Interviewer: The target is a nucleotidyltransferase domain protein from Leptospira: MSVIVFPKRDPFGGMSREELMEKIRFSIRDKAIQAYLFGSIARNEEHAYSDVDLILILNTKVPFLNRPELFPELLALPVELNLFVYTPQEWEKVRNQSKYPGFWKSVFEDMIPLIKNLS

The starting nanobody is: QVQLQESGGGLVQAGGSLRLSCAASGSIAFIVQTDWDRQAPGKQRELVATIPFFGLIDYADSVKGRFTISRDNAKNTVYLQMNSLKPEDTAVYYCNALIFTEDDELGNYWGQGTQVTVSS

In silico complex, binder last:
Amino acid sequence: MSVIVFPKRDPFGGMSREELMEKIRFSIRDKAIQAYLFGSIARNEEHAYSDVDLILILNTKVPFLNRPELFPELLALPVELNLFVYTPQEWEKVRNQSKYPGFWKSVFEDMIPLIKNLS
Amino acid sequence: QVQLQESGGGLVQAGGSLRLSCAASGSIAFIVQTDWDRQAPGKQRELVATIPFFGLIDYADSVKGRFTISRDNAKNTVYLQMNSLKPEDTAVYYCNALIFTEDDELGNYWGQGTQVTVSS
Repeated sequence: MSVIVFPKRDPFGGMSREELMEKIRFSIRDKAIQAYLFGSIARNEEHAYSDVDLILILNTKVPFLNRPELFPELLALPVELNLFVYTPQEWEKVRNQSKYPGFWKSVFEDMIPLIKNLS
Repeated sequence: QVQLQESGGGLVQAGGSLRLSCAASGSIAFIVQTDWDRQAPGKQRELVATIPFFGLIDYADSVKGRFTISRDNAKNTVYLQMNSLKPEDTAVYYCNALIFTEDDELGNYWGQGTQVTVSS
């Protein structure tokens, strides 16, 4: 006498939005200088297949392609994660791109800081 | 050093097609993103299309459904397929890219531009 209701696919890995954000904050604590969420989840426009799009700023000598390995707890989250890790110097060059129409302008308009006491 | 070289521009009748290429060469470790921009006479430069390494391809509203950006990673080349061209697509088209060099330095690079002229 029951109806089988299939759950919607869930870009938050079975967590609430707030629970996911807190897990991300915990995973980057003491490692990242700044962090931003962007993309459809930051705009509250997510759908079942949305990725979690995350920018981290930190000082490192690790080559760009290897930097996600600095955050194994993030990589272990049950979500589709796009992780972009920049040094502050690199981030300044990316910020300069946001002055022109394009991808980075959109990112800077929509991004949400995860570490609230940064300038 | 890194160089971007554009090709494929020219004169075409309205309704026609062109394919632009942006070939990157030099000390390239990783291309983060490539954009096509355009600038018509007397107008500001505007984004046409973007293809990031991670994330979604995007287009200006004025070209959606007519233009397609694509990438050949083996050749470090990005393409802009332009179909159903209109006179208002007449502009100098520029590629620009955000690239990590082999020295692990991030930089912005621009090509010289290629003229696209669409006659009615």

With each chain numbered sequentially, how does it sit?

Designer: Binder Gln33, Thr50, Pro52 and Leu98 gather around the target's Phe103 and Trp104. Binder Phe30 and Phe100 share target Phe64, while binder Phe54 meets target Phe84. These structures and all the binding effects are computed estimates, still needing experimental confirmation.

Interviewer: What's the likely effect of D104F?

Designer: Likely a loss in binding. In CDR3, Asp104 forms a salt bridge with target Arg67, despite the target's like-charged Glu90 nearby. Phenylalanine cannot keep that pairing, which may explain the loss, though its placement is uncertain.

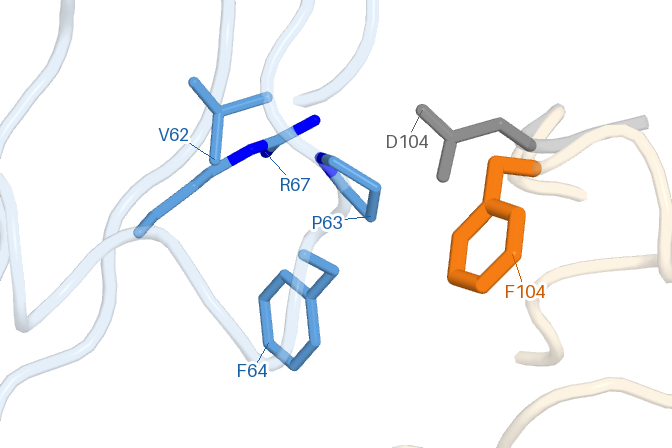
D104F overlaid on the parent's pose, with the old side chain gray, the new orange, and target residues, including Phe64 and Arg67, blue. Dashes in these pictures mark polar contacts in a single prediction; a bond that most other predictions lack is treated as absent in the text.

Interviewer: Would swapping the parent sequence for the F100E mutant improve binding?

Designer: No, a predicted setback. CDR3's Phe100 rests against target Phe64 and Glu90. Glutamate has no reliable modelled position, but plausibly sacrifices aromatic packing and repels Glu90.

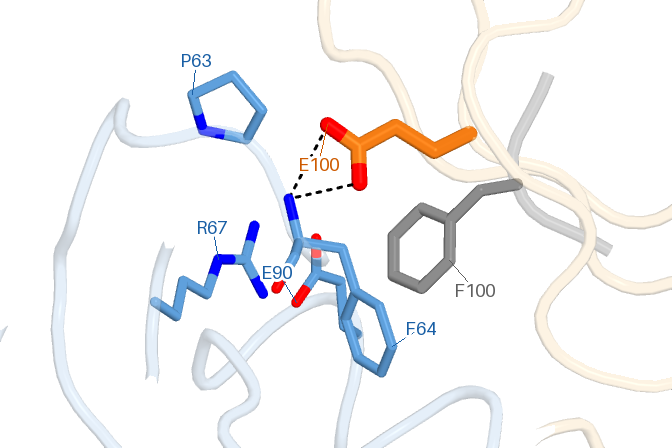
F100E with target Phe64, Arg67 and Glu90.

Interviewer: Before I order L106Y, does it hurt binding?

Designer: Yes, predicted binding suffers. Leu106 in CDR3 touches target Tyr86 and Glu90, and its backbone hydrogen-bonds to target Lys93. Tyrosine cannot be placed confidently, so the cause is unclear.

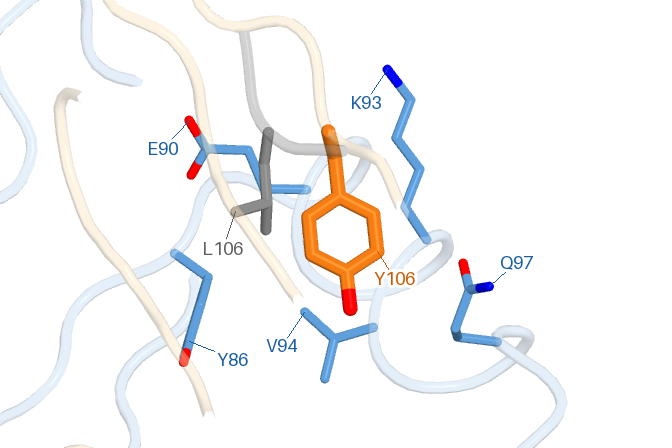
L106Y with target Tyr86, Glu90 and Lys93.

Interviewer: What is the net effect of L56R?

Designer: A net gain in computed binding, making this the parent sequence. Neither residue at this CDR2 position holds a steady target contact, and binder Thr50 loses its packing against target Phe103, so the contacts don't explain the gain.

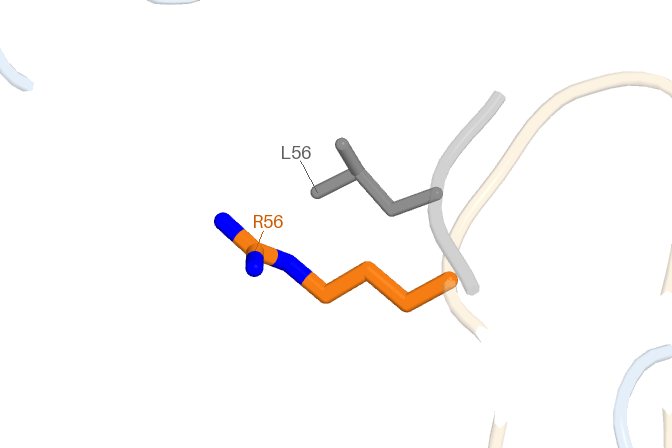
L56R, with no target residue close enough to draw.

Interviewer: Is the interaction likely to be reinforced by Q33N?

Designer: Yes, likely reinforced, and the substitution stays. This CDR1 position keeps its hydrogen bond to target Trp104 and, relative to the current parent, adds packing against target Phe103. The shorter amide may fit more snugly.

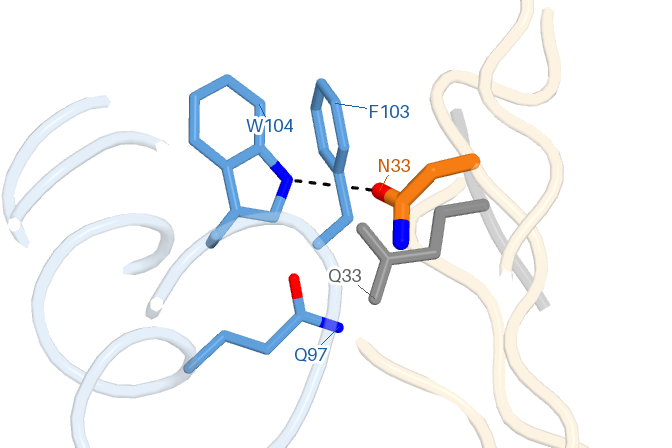
Q33N with target Phe103 and Trp104.

Interviewer: What is the expected affinity change for F100P?

Designer: A large decrease. Binder Phe100 now lies against target Phe64, Tyr86 and Glu90. Proline's position is uncertain, but it removes the aromatic ring and restricts the backbone, possibly distorting CDR3.

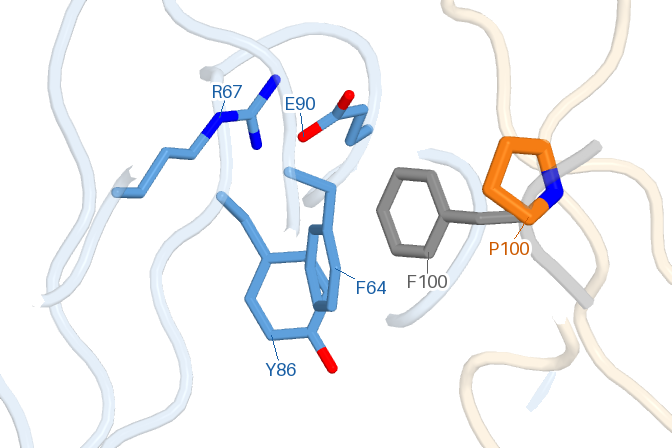
F100P with target Phe64, Tyr86 and Glu90.

Interviewer: What's the likely effect of N33R?

Designer: Likely a large loss in binding. Arginine still touches target Phe103 but drops the hydrogen bond to target Trp104. Binder Val32, Pro52 and Phe100 also lose contacts, suggesting that the long, charged side chain unsettles the surrounding interface.

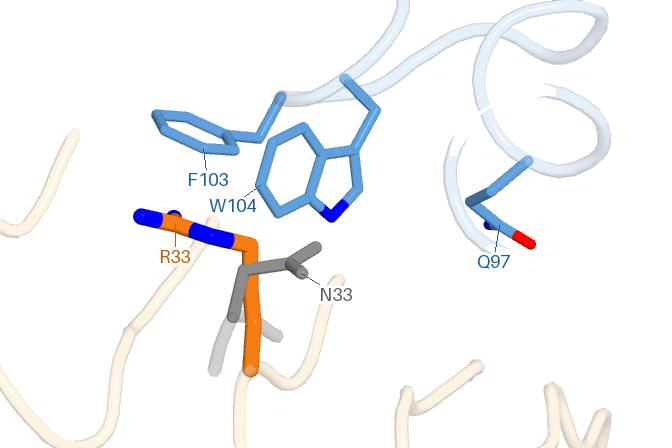
N33R with target Phe103 and Trp104.

Interviewer: Would switching to F54Q improve binding?

Designer: No, a lateral change in the predictions, so Phe54 stays. Glutamine at this CDR2 site keeps contact with target Phe84 while losing target Asn82. An aromatic ring seems dispensable here.

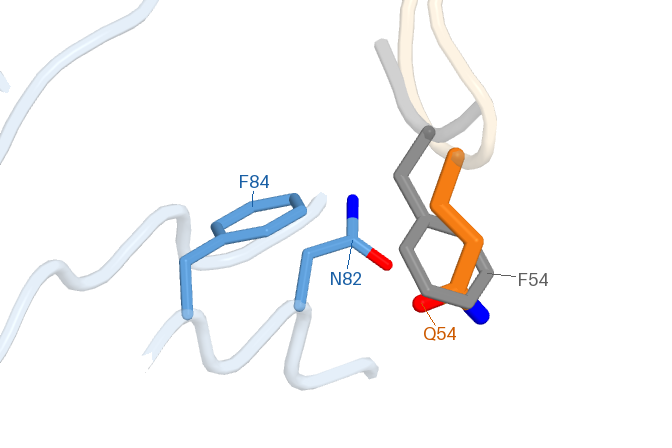
F54Q with target Asn82 and Phe84.

Interviewer: Does F100N hurt binding?

Designer: Yes, modelled binding suffers. Asparagine reaches target Phe64 but no longer the target's Tyr86 or Glu90. A small polar group apparently cannot span the surface that the ring covers.

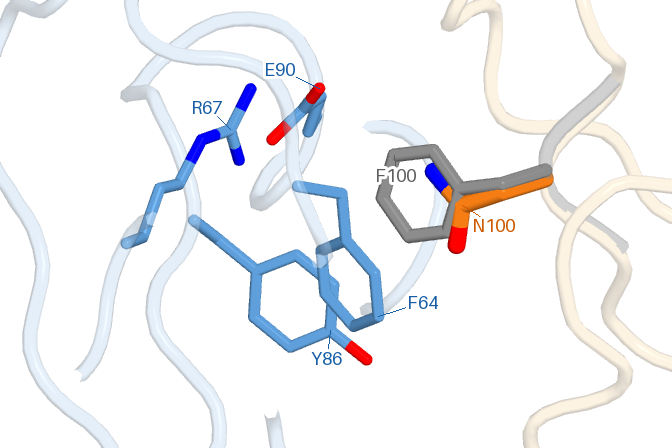
F100N with target Phe64, Tyr86 and Glu90.

Interviewer: What is the net effect of N108Q?

Designer: No net effect is predicted, and the parent sequence stands. CDR3's Asn108 both touches and hydrogen-bonds to target Gln97. Glutamine keeps only the packing, so that bond may contribute little.

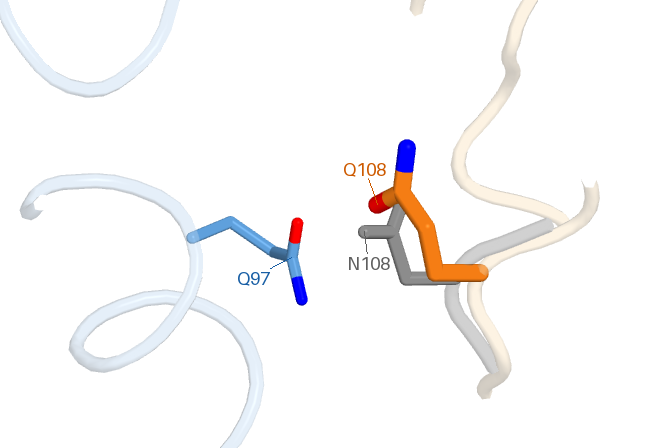
N108Q with target Gln97.

Interviewer: Is F30L+N108G likely to reinforce the interaction?

Designer: Yes, likely reinforced, and both carry forward. In CDR1, Leu30 retains the contacts with target Phe64 and Leu65, while binder Gly108 only grazes target Gln97. Binder Asp35 and Trp110 gain packing against target Gly102 and Tyr100 respectively, though binder Val32, Phe100 and Asp104 shed contacts. The interface may be resettling, and neither substitution can take sole credit.

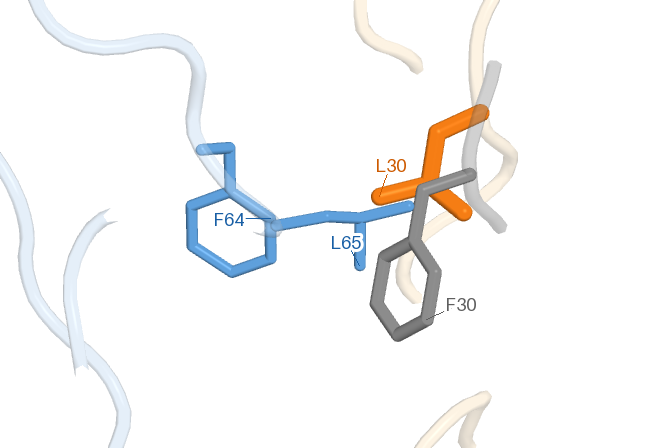
F30L with target Phe64 and Leu65.

Interviewer: What affinity change is expected for P52L?

Designer: A large increase, so it joins the parent sequence. Like proline, leucine in this CDR2 position meets target Phe103. Binder Thr50 now regains that ring too, and binder Phe53 reaches target Phe64 and Phe84. Replacing rigid proline may let the loop settle across this hydrophobic surface.

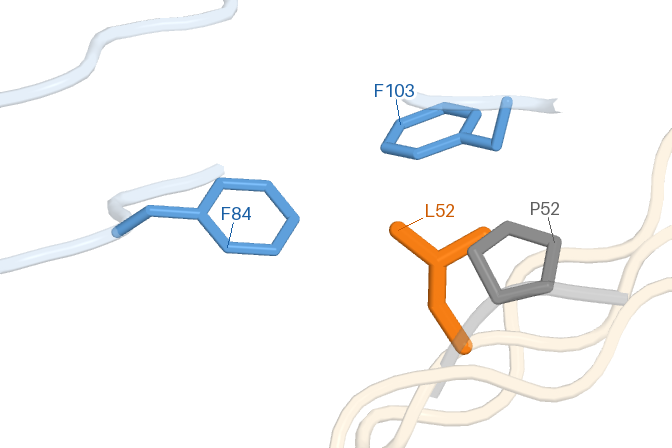
P52L with target Phe84 and Phe103.

Interviewer: What's the likely effect of L106F?

Designer: Likely no real change, so leucine remains. Phenylalanine keeps the packing against target Tyr86, Glu90 and Lys93 and adds Val94, while binder Leu98 gains target Val94 and Gln97. The backbone hydrogen bond to Lys93 disappears, perhaps cancelling those gains.

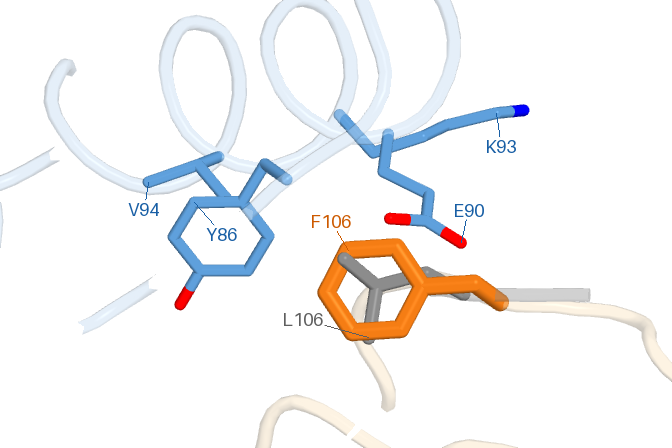
L106F with target Tyr86, Glu90, Lys93 and Val94.

Interviewer: Would the D35L mutant improve on the parent sequence?

Designer: No, a major predicted setback. CDR1's Asp35 sits against target Gly102 and hydrogen-bonds to the backbone of target Phe103. Leucine's side chain cannot make that bond and scarcely reaches Gly102, suggesting a lost polar anchor.

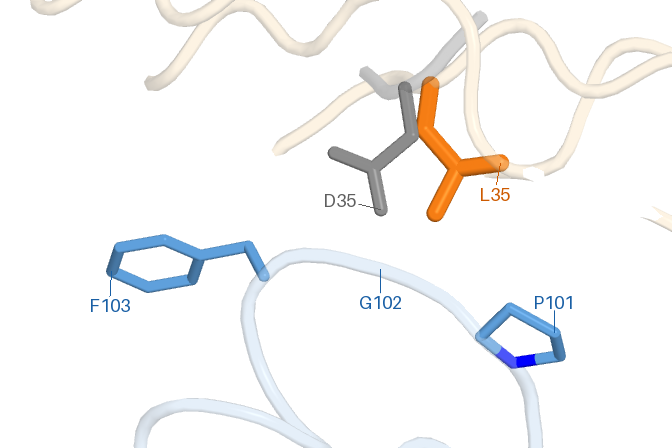
D35L with target Pro101, Gly102 and Phe103.

Interviewer: Before I order L52I+L106F, does it hurt binding?

Designer: No, it's computed to be essentially neutral, and neither is kept. Binder Ile52 holds target Phe103 and adds target Phe84, while binder Phe106 again trades the backbone bond for packing. Since L106F alone is neutral, isoleucine seems an acceptable stand-in at 52.

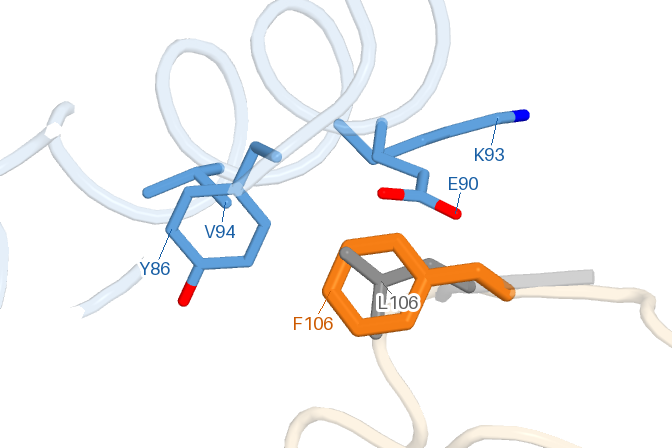
L106F with target Tyr86, Glu90, Lys93 and Val94.

Interviewer: What is the net effect of L30F+F54L?

Designer: A net loss in predicted binding. Binder Phe30 covers target Phe64 and Leu65 just as leucine does, but binder Leu54 leaves target Phe84 and only brushes target Asn82. That lost packing could be responsible, though the substitutions aren't separated.

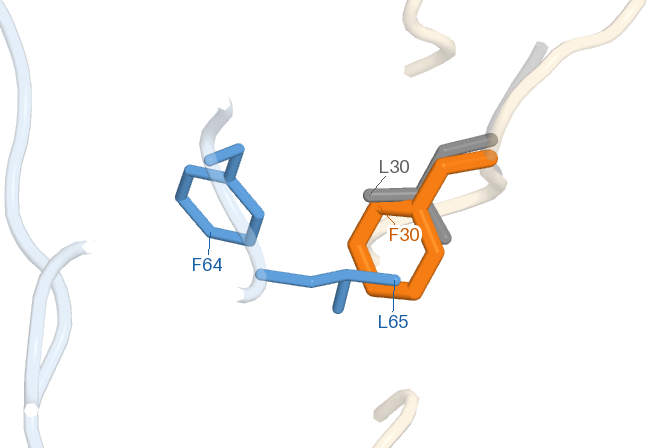
L30F with target Phe64 and Leu65.

Interviewer: Is the interaction likely to be reinforced by N96T?

Designer: No, likely left as is, and Asn96 stays in CDR3. Threonine gives up the hydrogen bond to target Gln97, which also loses contact with binder Trp110. New packing between binder Asn33 and target Trp104 may compensate, or the bond may matter little.

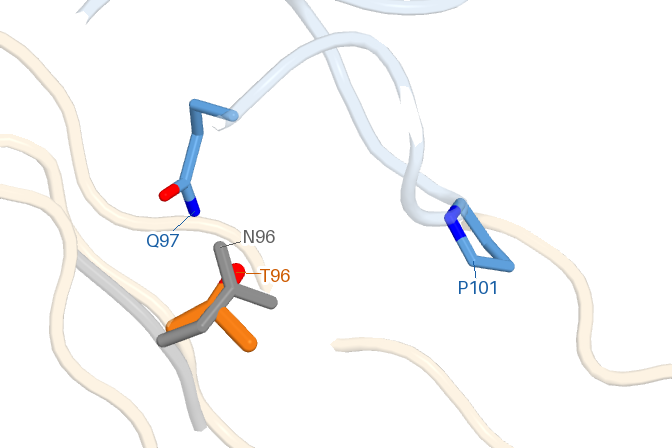
N96T with target Gln97 and Pro101.

Interviewer: What is the expected affinity change for D35P?

Designer: A large decrease. Proline makes no lasting target contact, giving up both the packing against target Gly102 and the bond to the target's Phe103 backbone. As with leucine, the missing polar anchor is a plausible cause.

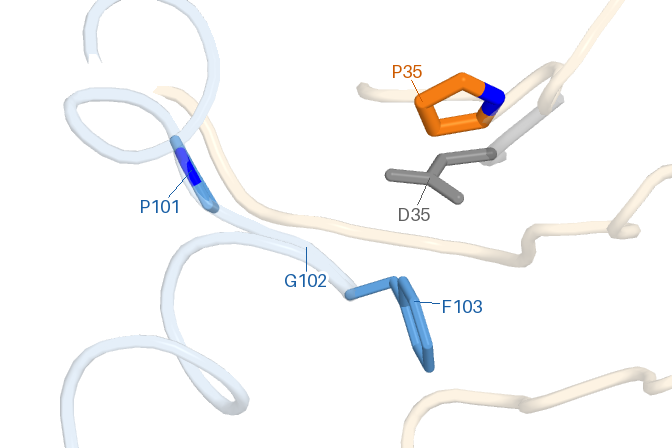
D35P with target Pro101, Gly102 and Phe103.

Interviewer: Which design comes out best overall?

Designer: The mutant carrying F30L+Q33N+P52L+L56R+N108G, with a confidently modelled interface and far better predicted binding than the start: QVQLQESGGGLVQAGGSLRLSCAASGSIALIVNTDWDRQAPGKQRELVATILFFGRIDYADSVKGRFTISRDNAKNTVYLQMNSLKPEDTAVYYCNALIFTEDDELGGYWGQGTQVTVSS

In this model, binder Arg56 forms a salt bridge with target Asp53, although that contact isn't evident when the substitution first appears.

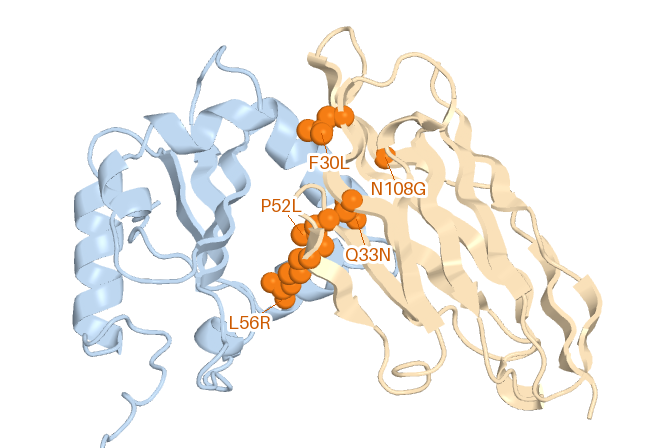
The whole final complex, with the target pale blue, the binder pale orange, and side chains that differ from the start as orange spheres.

Interviewer: So what does this target want from a binder?

Designer: The predictions favor hydrophobic cover for the target's Phe64, Leu65, Phe84 and Phe103. On the binder, that means leucine or isoleucine at 52, phenylalanine at 53 and 100, and Leu30, whose benefit is seen only together with Gly108. They also favor short polar side chains where hydrogen bonds are available: binder Asn33 for target Trp104, and binder Asp35 for the target's Phe103 backbone. Arginine is preferred over leucine at binder position 56, and aspartate over phenylalanine at 104.

The binder has some latitude, accepting glutamine at 54 or 108, threonine at 96 and phenylalanine at 106. The predictions argue most strongly against arginine at 33, leucine or proline at 35, and proline at 100, and also against glutamate or asparagine at 100 and tyrosine at 106.